# Editing a minibinder against a Halobacillus HPr domain-containing protein

The surface covered by the binder was a mostly helical patch on an HPr domain-containing protein from Halobacillus, where methionines, leucines and a proline lay among polar groups and lysines. All structures and binding outcomes here were computed, with no experiment behind them.

Target sequence: MEVTRMEELSSYQLHLHQPLQTNQVMKLYKLVSKSNQNVYVHQNHLIADSGHLPKLMSFFLLMDINEPLVMIIDGEEVEQTFQEIESSWKDNIAEANCRRRYTDSIINSNSSIFV

Starting binder, 72 residues: QSLEEKVVEVFEAADEAVKKIEEEGEDEDEEEEVEFNFNIMGVNFSLEGPFNAEQIIDFFMKQFNKLRSALQ

One helical stretch of the target contributed Thr22, Asn23, Met26 and Lys30, and another ran from Leu53 to Leu62. The binder faced them with two helices of its own. At each step, a script edited the current lead, meaning the best binder so far, and the variant was compared with it.

## Step 1: Lysine in place of Phe64

Phe64, in the binder's second helix, rested against target Met57 and Leu61. In silico, the lysine variant's affinity declined relative to the starting design. No reliable bound structure emerged, probably because a charged group was poorly suited to these nonpolar neighbours.

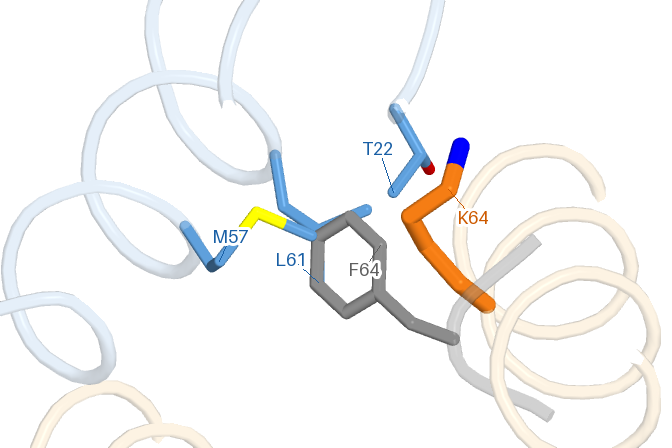
Lysine (orange) in place of Phe64 (gray), with target Thr22, Met57 and Leu61 (blue). In every panel, a dashed line is a polar contact in that particular model; only those that persist from model to model count as bonds in the text.

## Step 2: Isoleucine in place of Glu12

Glu12, in the first helix, touched target Pro54. The predicted consequence of isoleucine for complex formation was a loss. The variant could not be placed with confidence; perhaps this position needed a flexible, polar side chain more than a branched, oily one.

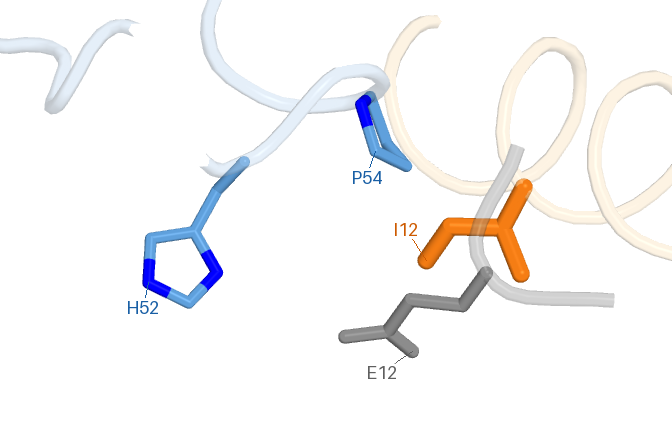
Isoleucine in place of Glu12, with target His52 and Pro54.

## Step 3: Serine in place of Glu48

Glu48, on the second strand, had no lasting contact with the target. With serine there, computed affinity was neither raised nor lowered. Serine found no partner either, which likely explained the indifference, and the starting design remained the current lead.

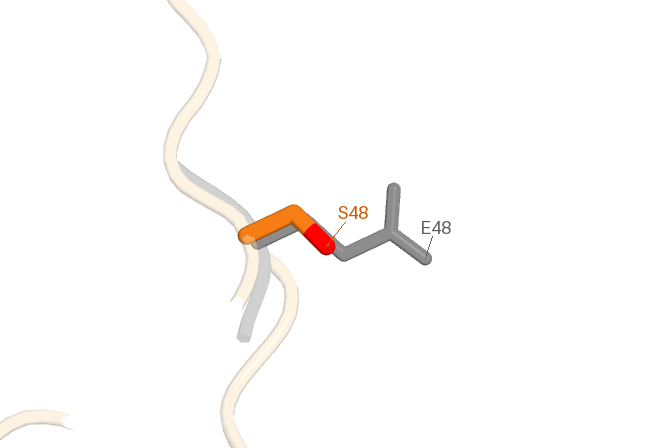
Serine in place of Glu48, with the old binder overlaid on the new pose.

## Step 4: Leucine in place of Ile57

Ile57, in the second helix, only grazed target Met26 and Leu53. The leucine variant's modelled affinity improved, making it the current lead. Leucine settled against target Met26, while binder Phe11 gained contact with target Ser58 and binder Glu54 with target Met26. Moving the side-chain branch away from the backbone may have let the helices sit more snugly.

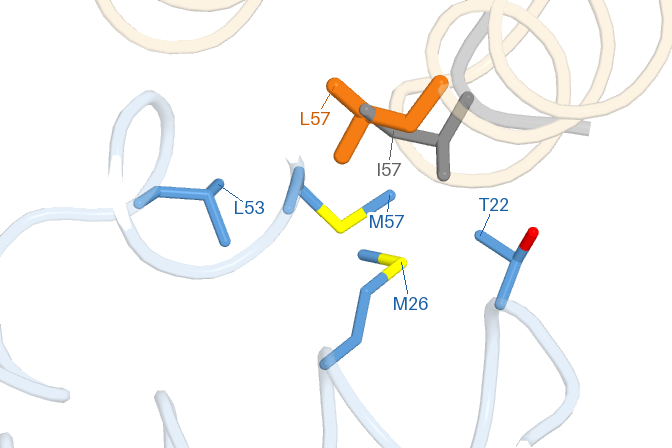
Leucine in place of Ile57, old binder overlaid on the new pose, with target Met26, Leu53 and Met57.

## Step 5: Lysine in place of Glu4

In the current lead, Glu4 of the first helix hydrogen-bonded to target His45 and touched target Leu62. Reversing its charge brought a predicted loss in binding. No dependable pose was found. Lysine presumably could not replace the acid as a hydrogen-bond acceptor.

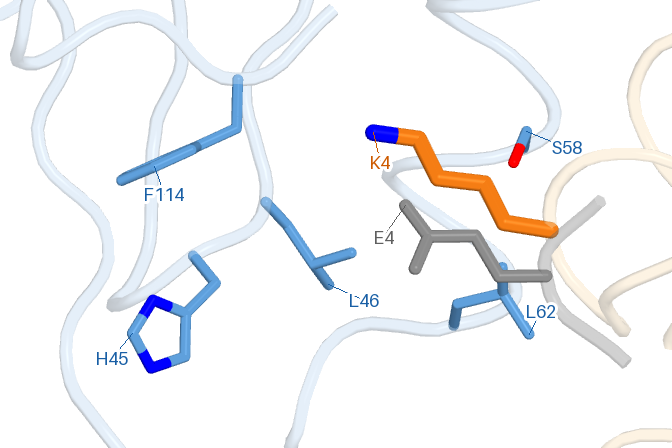
Lysine in place of Glu4, with target His45, Leu46 and Leu62.

## Step 6: Tyrosine in place of Glu4

The same glutamate, partner of target His45 and Leu62, next became tyrosine. Expected affinity was lowered sharply, and the binding arrangement was again uncertain. Since both a cation and a neutral ring fared worse, the carboxylate itself probably mattered, with tyrosine's bulk a possible further cost.

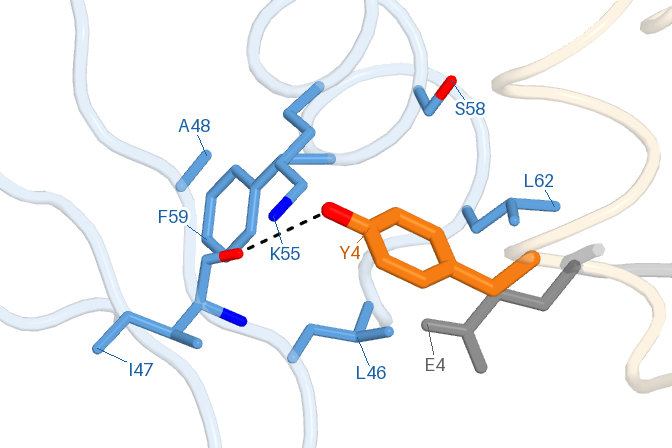
Tyrosine in place of Glu4, with target Lys55, Ser58, Phe59 and Leu62.

## Step 7: Phenylalanine in place of Leu3

Leu3, early in the first helix, made no consistent target contact in the current lead. In silico, the phenylalanine variant's affinity improved greatly, and the edit was kept. The ring lay against target Leu62, suggesting that the larger side chain covered nonpolar surface that leucine could not reliably reach.

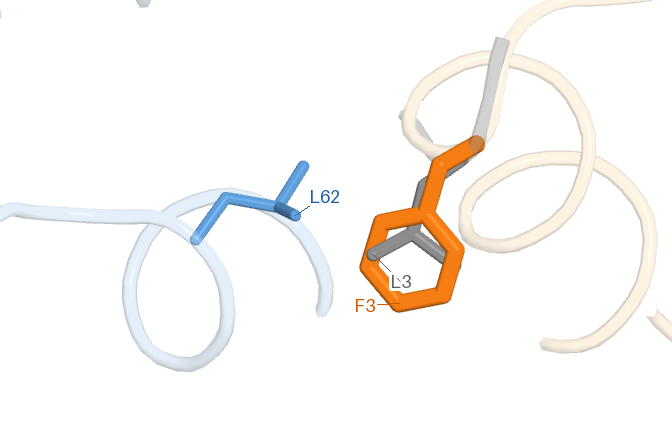
Phenylalanine in place of Leu3, with target Leu62.

## Step 8: Isoleucine in place of Phe45, leucine in place of Glu54

Phe45, on the second strand, had no regular target partner, whereas Glu54, in the second helix, touched target Asn23 and Met26. The computed consequence for complex formation was a gain, and both edits were carried forward. Leu54 kept those contacts and added target Thr22, Ile45 stayed off the interface, and binder Phe11 lost target Ser58. Better nonpolar packing by Leu54 was plausible, but neither edit was tested alone.

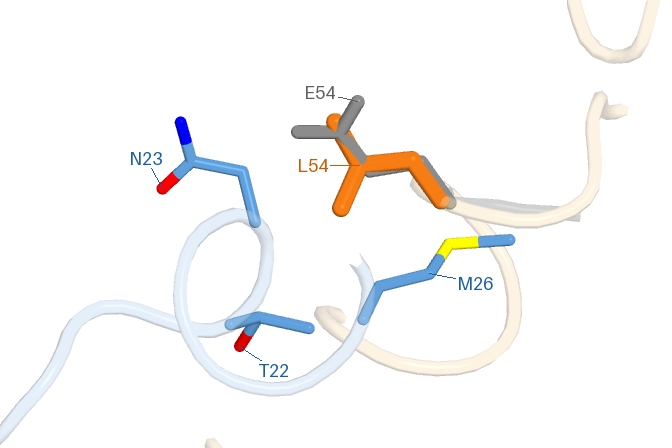
Leucine in place of Glu54, with target Thr22, Asn23 and Met26.

## Step 9: Lysine in place of Asp15

Asp15, in the first helix, leaned on target Pro54. With lysine there, predicted affinity was lowered steeply. Lysine still touched the proline, but binder Glu4 lost its hydrogen bond to target His45. Positive charge may have been unwelcome near a surface bearing lysines, though the contacts did not fully explain so large a drop.

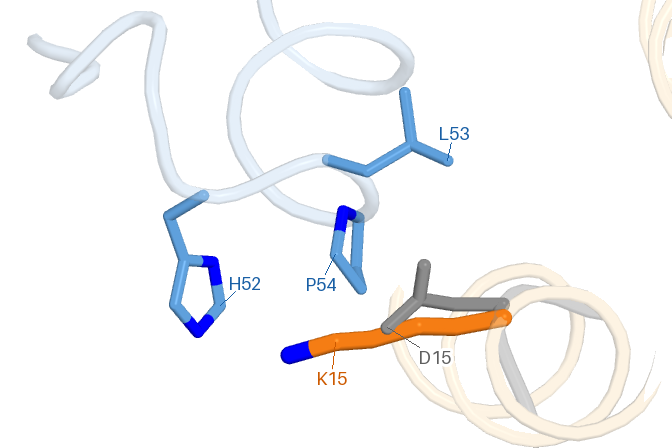
Lysine in place of Asp15, with target His52, Leu53 and Pro54.

## Step 10: Histidine in place of Phe11, lysine in place of Asp15

In the first helix, Phe11 covered target Pro54 and Met57, and Asp15 shared that proline. The double variant's modelled affinity declined far below the current lead's, and no trustworthy complex emerged. A polar ring may have suited this patch poorly, but the lysine alone had already been very costly, so histidine's share was unknown.

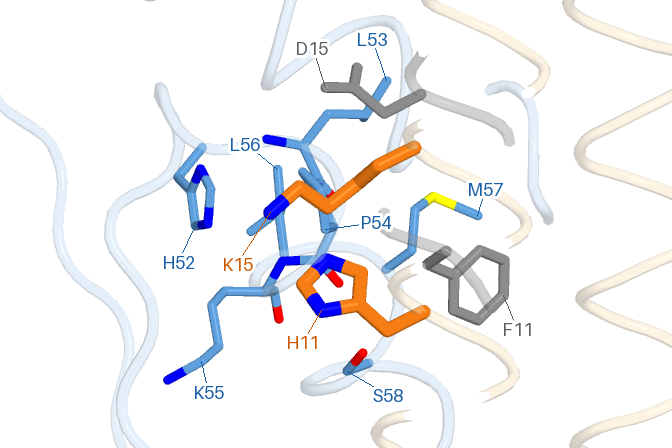
Histidine in place of Phe11 and lysine in place of Asp15, overlaid on the earlier pose, with target Pro54, Met57 and Ser58.

## Step 11: Alanine in place of Glu23, leucine in place of Phe64

Glu23, in the first helix, lacked a stable target contact, and Phe64 by now touched only target Leu61. The pair brought a predicted gain in binding and entered the current lead. Leu64 kept that contact, Ala23 made none, and binder Phe11 gained target Ser58 and Leu61. The smaller leucine may have allowed a closer approach, or alanine may have steadied its helix; the effects could not be separated.

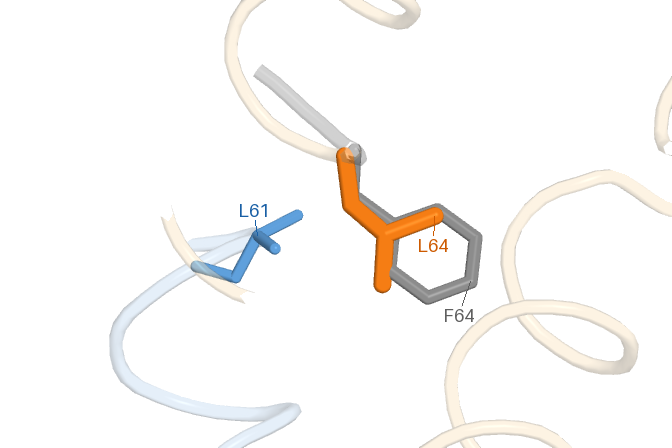
Leucine in place of Phe64, with target Leu61.

## Step 12: Leucine in place of Val8, alanine in place of Val10

Both valines sat in the first helix, Val8 against target Lys55 and Val10 without a target partner. After the two edits, computed affinity was lowered. Leu8 added target Pro54 and Ala10 remained uninvolved, so the contacts did not explain the loss. Touching more of the target was no guarantee of improvement.

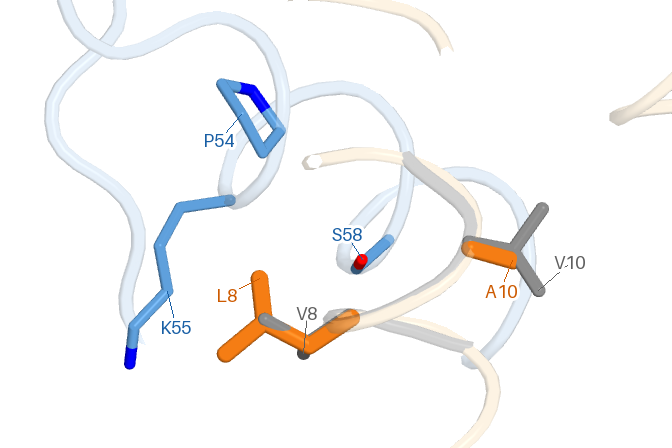
Leucine in place of Val8 and alanine in place of Val10, with target Pro54, Lys55 and Ser58.

## Step 13: Glycine in place of Phe11, methionine in place of Val18

Phe11 now spanned target Pro54, Met57, Ser58 and Leu61, while Val18, further along the first helix, brushed target Leu53. In silico, affinity declined severely, and the binder had no convincing placement. Glycine removed the ring and probably loosened the helix, although methionine could also have contributed.

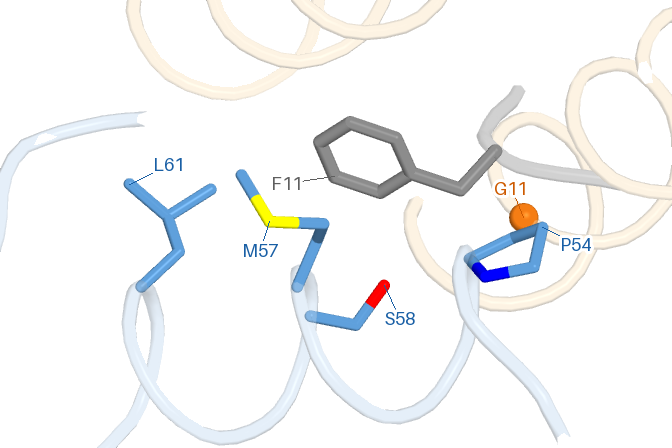
Glycine in place of Phe11, with target Pro54, Met57, Ser58 and Leu61.

## Step 14: Glutamine in place of Asn65

Asn65, in the second helix, scarcely reached target Leu61. Glutamine made no real difference to predicted binding and was not kept. Its contact was equally faint. Binder Arg68 gained a hydrogen bond to the backbone of target Met63 while binder Phe11 lost target Leu61, changes that perhaps cancelled out.

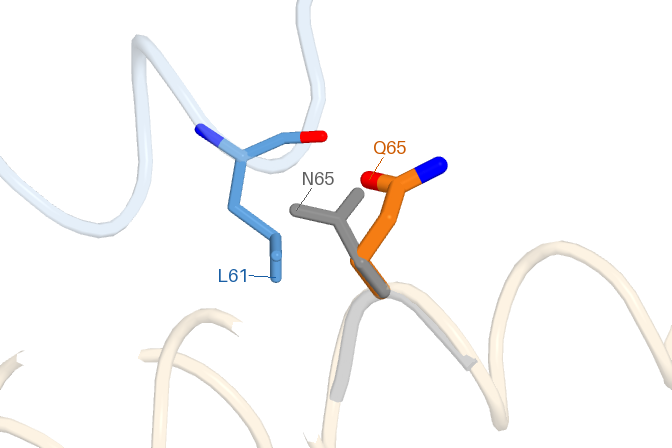
Glutamine in place of Asn65, with target Leu61.

## Step 15: Tyrosine in place of Leu64

Leu64, in the second helix, sat against target Leu61. With tyrosine there, expected affinity was lowered greatly, leaving no credible pose. Phenylalanine had been tolerated here and lysine had not, so burying a polar hydroxyl seemed a likelier problem than the ring alone.

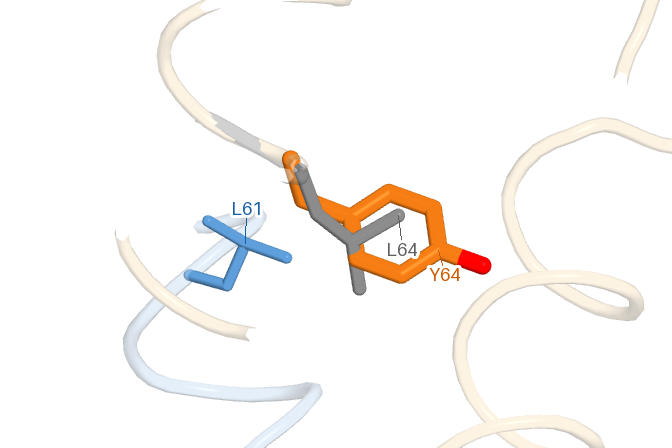
Tyrosine in place of Leu64, with target Leu61.

## Step 16: Serine in place of Gln1

Gln1, in the loop at the binder's amino terminus, had no persistent target contact. The serine variant's modelled affinity was on par with that of the current lead, which stayed unchanged. Serine was equally uninvolved, as might be expected of a free chain end.

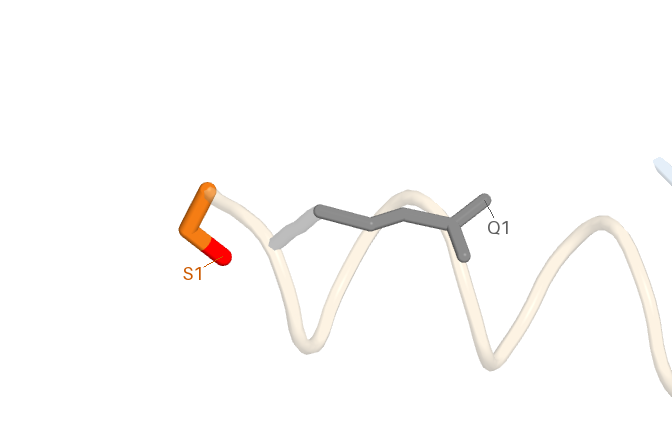
Serine in place of Gln1, with the old binder overlaid on the new pose.

## Step 17: Lysine in place of Arg68

Arg68, in the second helix, hydrogen-bonded to the backbone of target Leu61. The computed consequence of lysine for binding was negligible, so arginine stayed. Lysine bonded to the backbones of target Leu61 and Met63, while binder Phe11 lost target Leu61. Either long, positive donor apparently served.

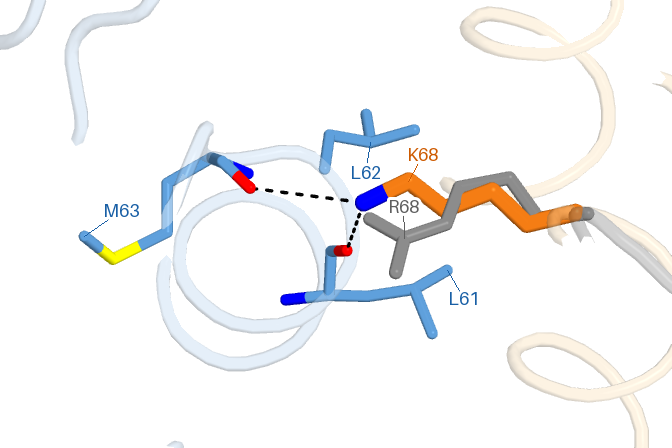
Lysine in place of Arg68, with target Leu61, Leu62 and Met63.

## Step 18: Histidine in place of Leu54

Leu54, in the second helix, now touched target Thr22 and Asn23. With histidine, predicted affinity was neither raised nor lowered, and leucine was retained. The ring added target Met26, but binder Glu22 lost a salt bridge to target Lys30, possibly an even trade.

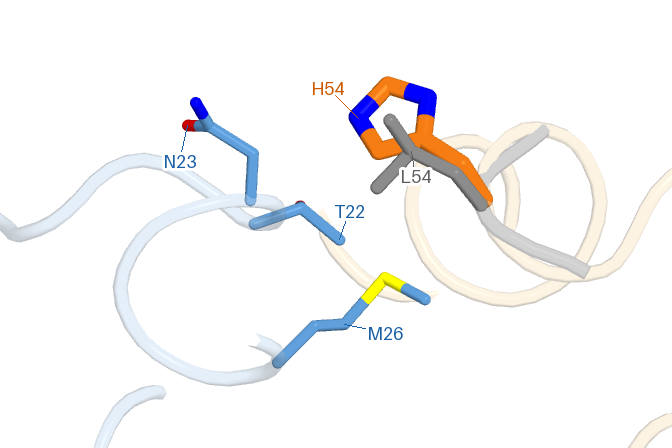
Histidine in place of Leu54, with target Thr22, Asn23 and Met26.

## What this target wanted from a binder

The best design came from step 11 and was predicted to bind far better than the starting one, through a confidently modelled interface. Its new residues were Phe3, Ala23, Ile45, Leu54, Leu57 and Leu64.

Final binder: QSFEEKVVEVFEAADEAVKKIEAEGEDEDEEEEVEFNFNIMGVNISLEGPFNALQILDFFMKQLNKLRSALQ

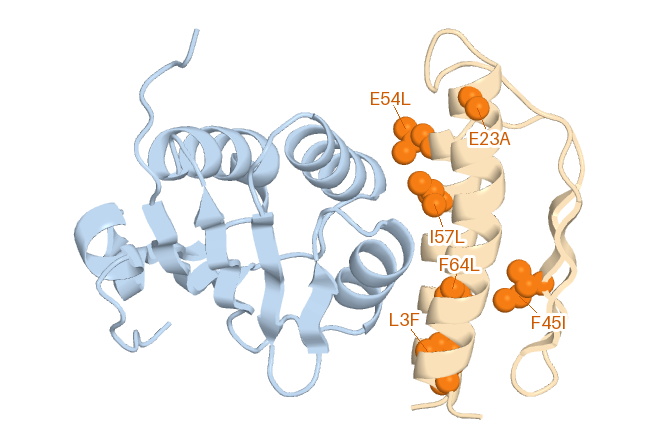
The final complex, with the target pale blue, the binder pale orange and side chains that differ from the start as orange spheres.

The predictions favored a nonpolar face across both binder helices. On the first, aromatic Phe3 covered target Leu62, while Val7 and Phe11 lay along the target helix bearing Pro54, Met57, Ser58 and Leu61. On the second, binder Leu57 met target Met26, Leu53 and Met57, and binder Met61 and Leu64 converged on target Leu61. Only the gains from Phe3 and Leu57 were isolated by single edits.

Around that core, the predictions favored keeping the binder's acids: Glu4 by target His45, and Glu12 and Asp15 by target Pro54. Binder Glu22 and Glu28 paired with target Lys30, and binder Asp58 hydrogen-bonded to target Thr22, though these were never edited. Binder position 68 accepted arginine or lysine, and position 54 leucine or histidine.

The changes to avoid, by these predictions, were polar or charged groups at binder position 64, lysine or tyrosine at 4, isoleucine at 12, lysine at 15, and leucine at 8 combined with alanine at 10. Replacing Phe11 probably belonged with them, although it was only tried alongside other edits.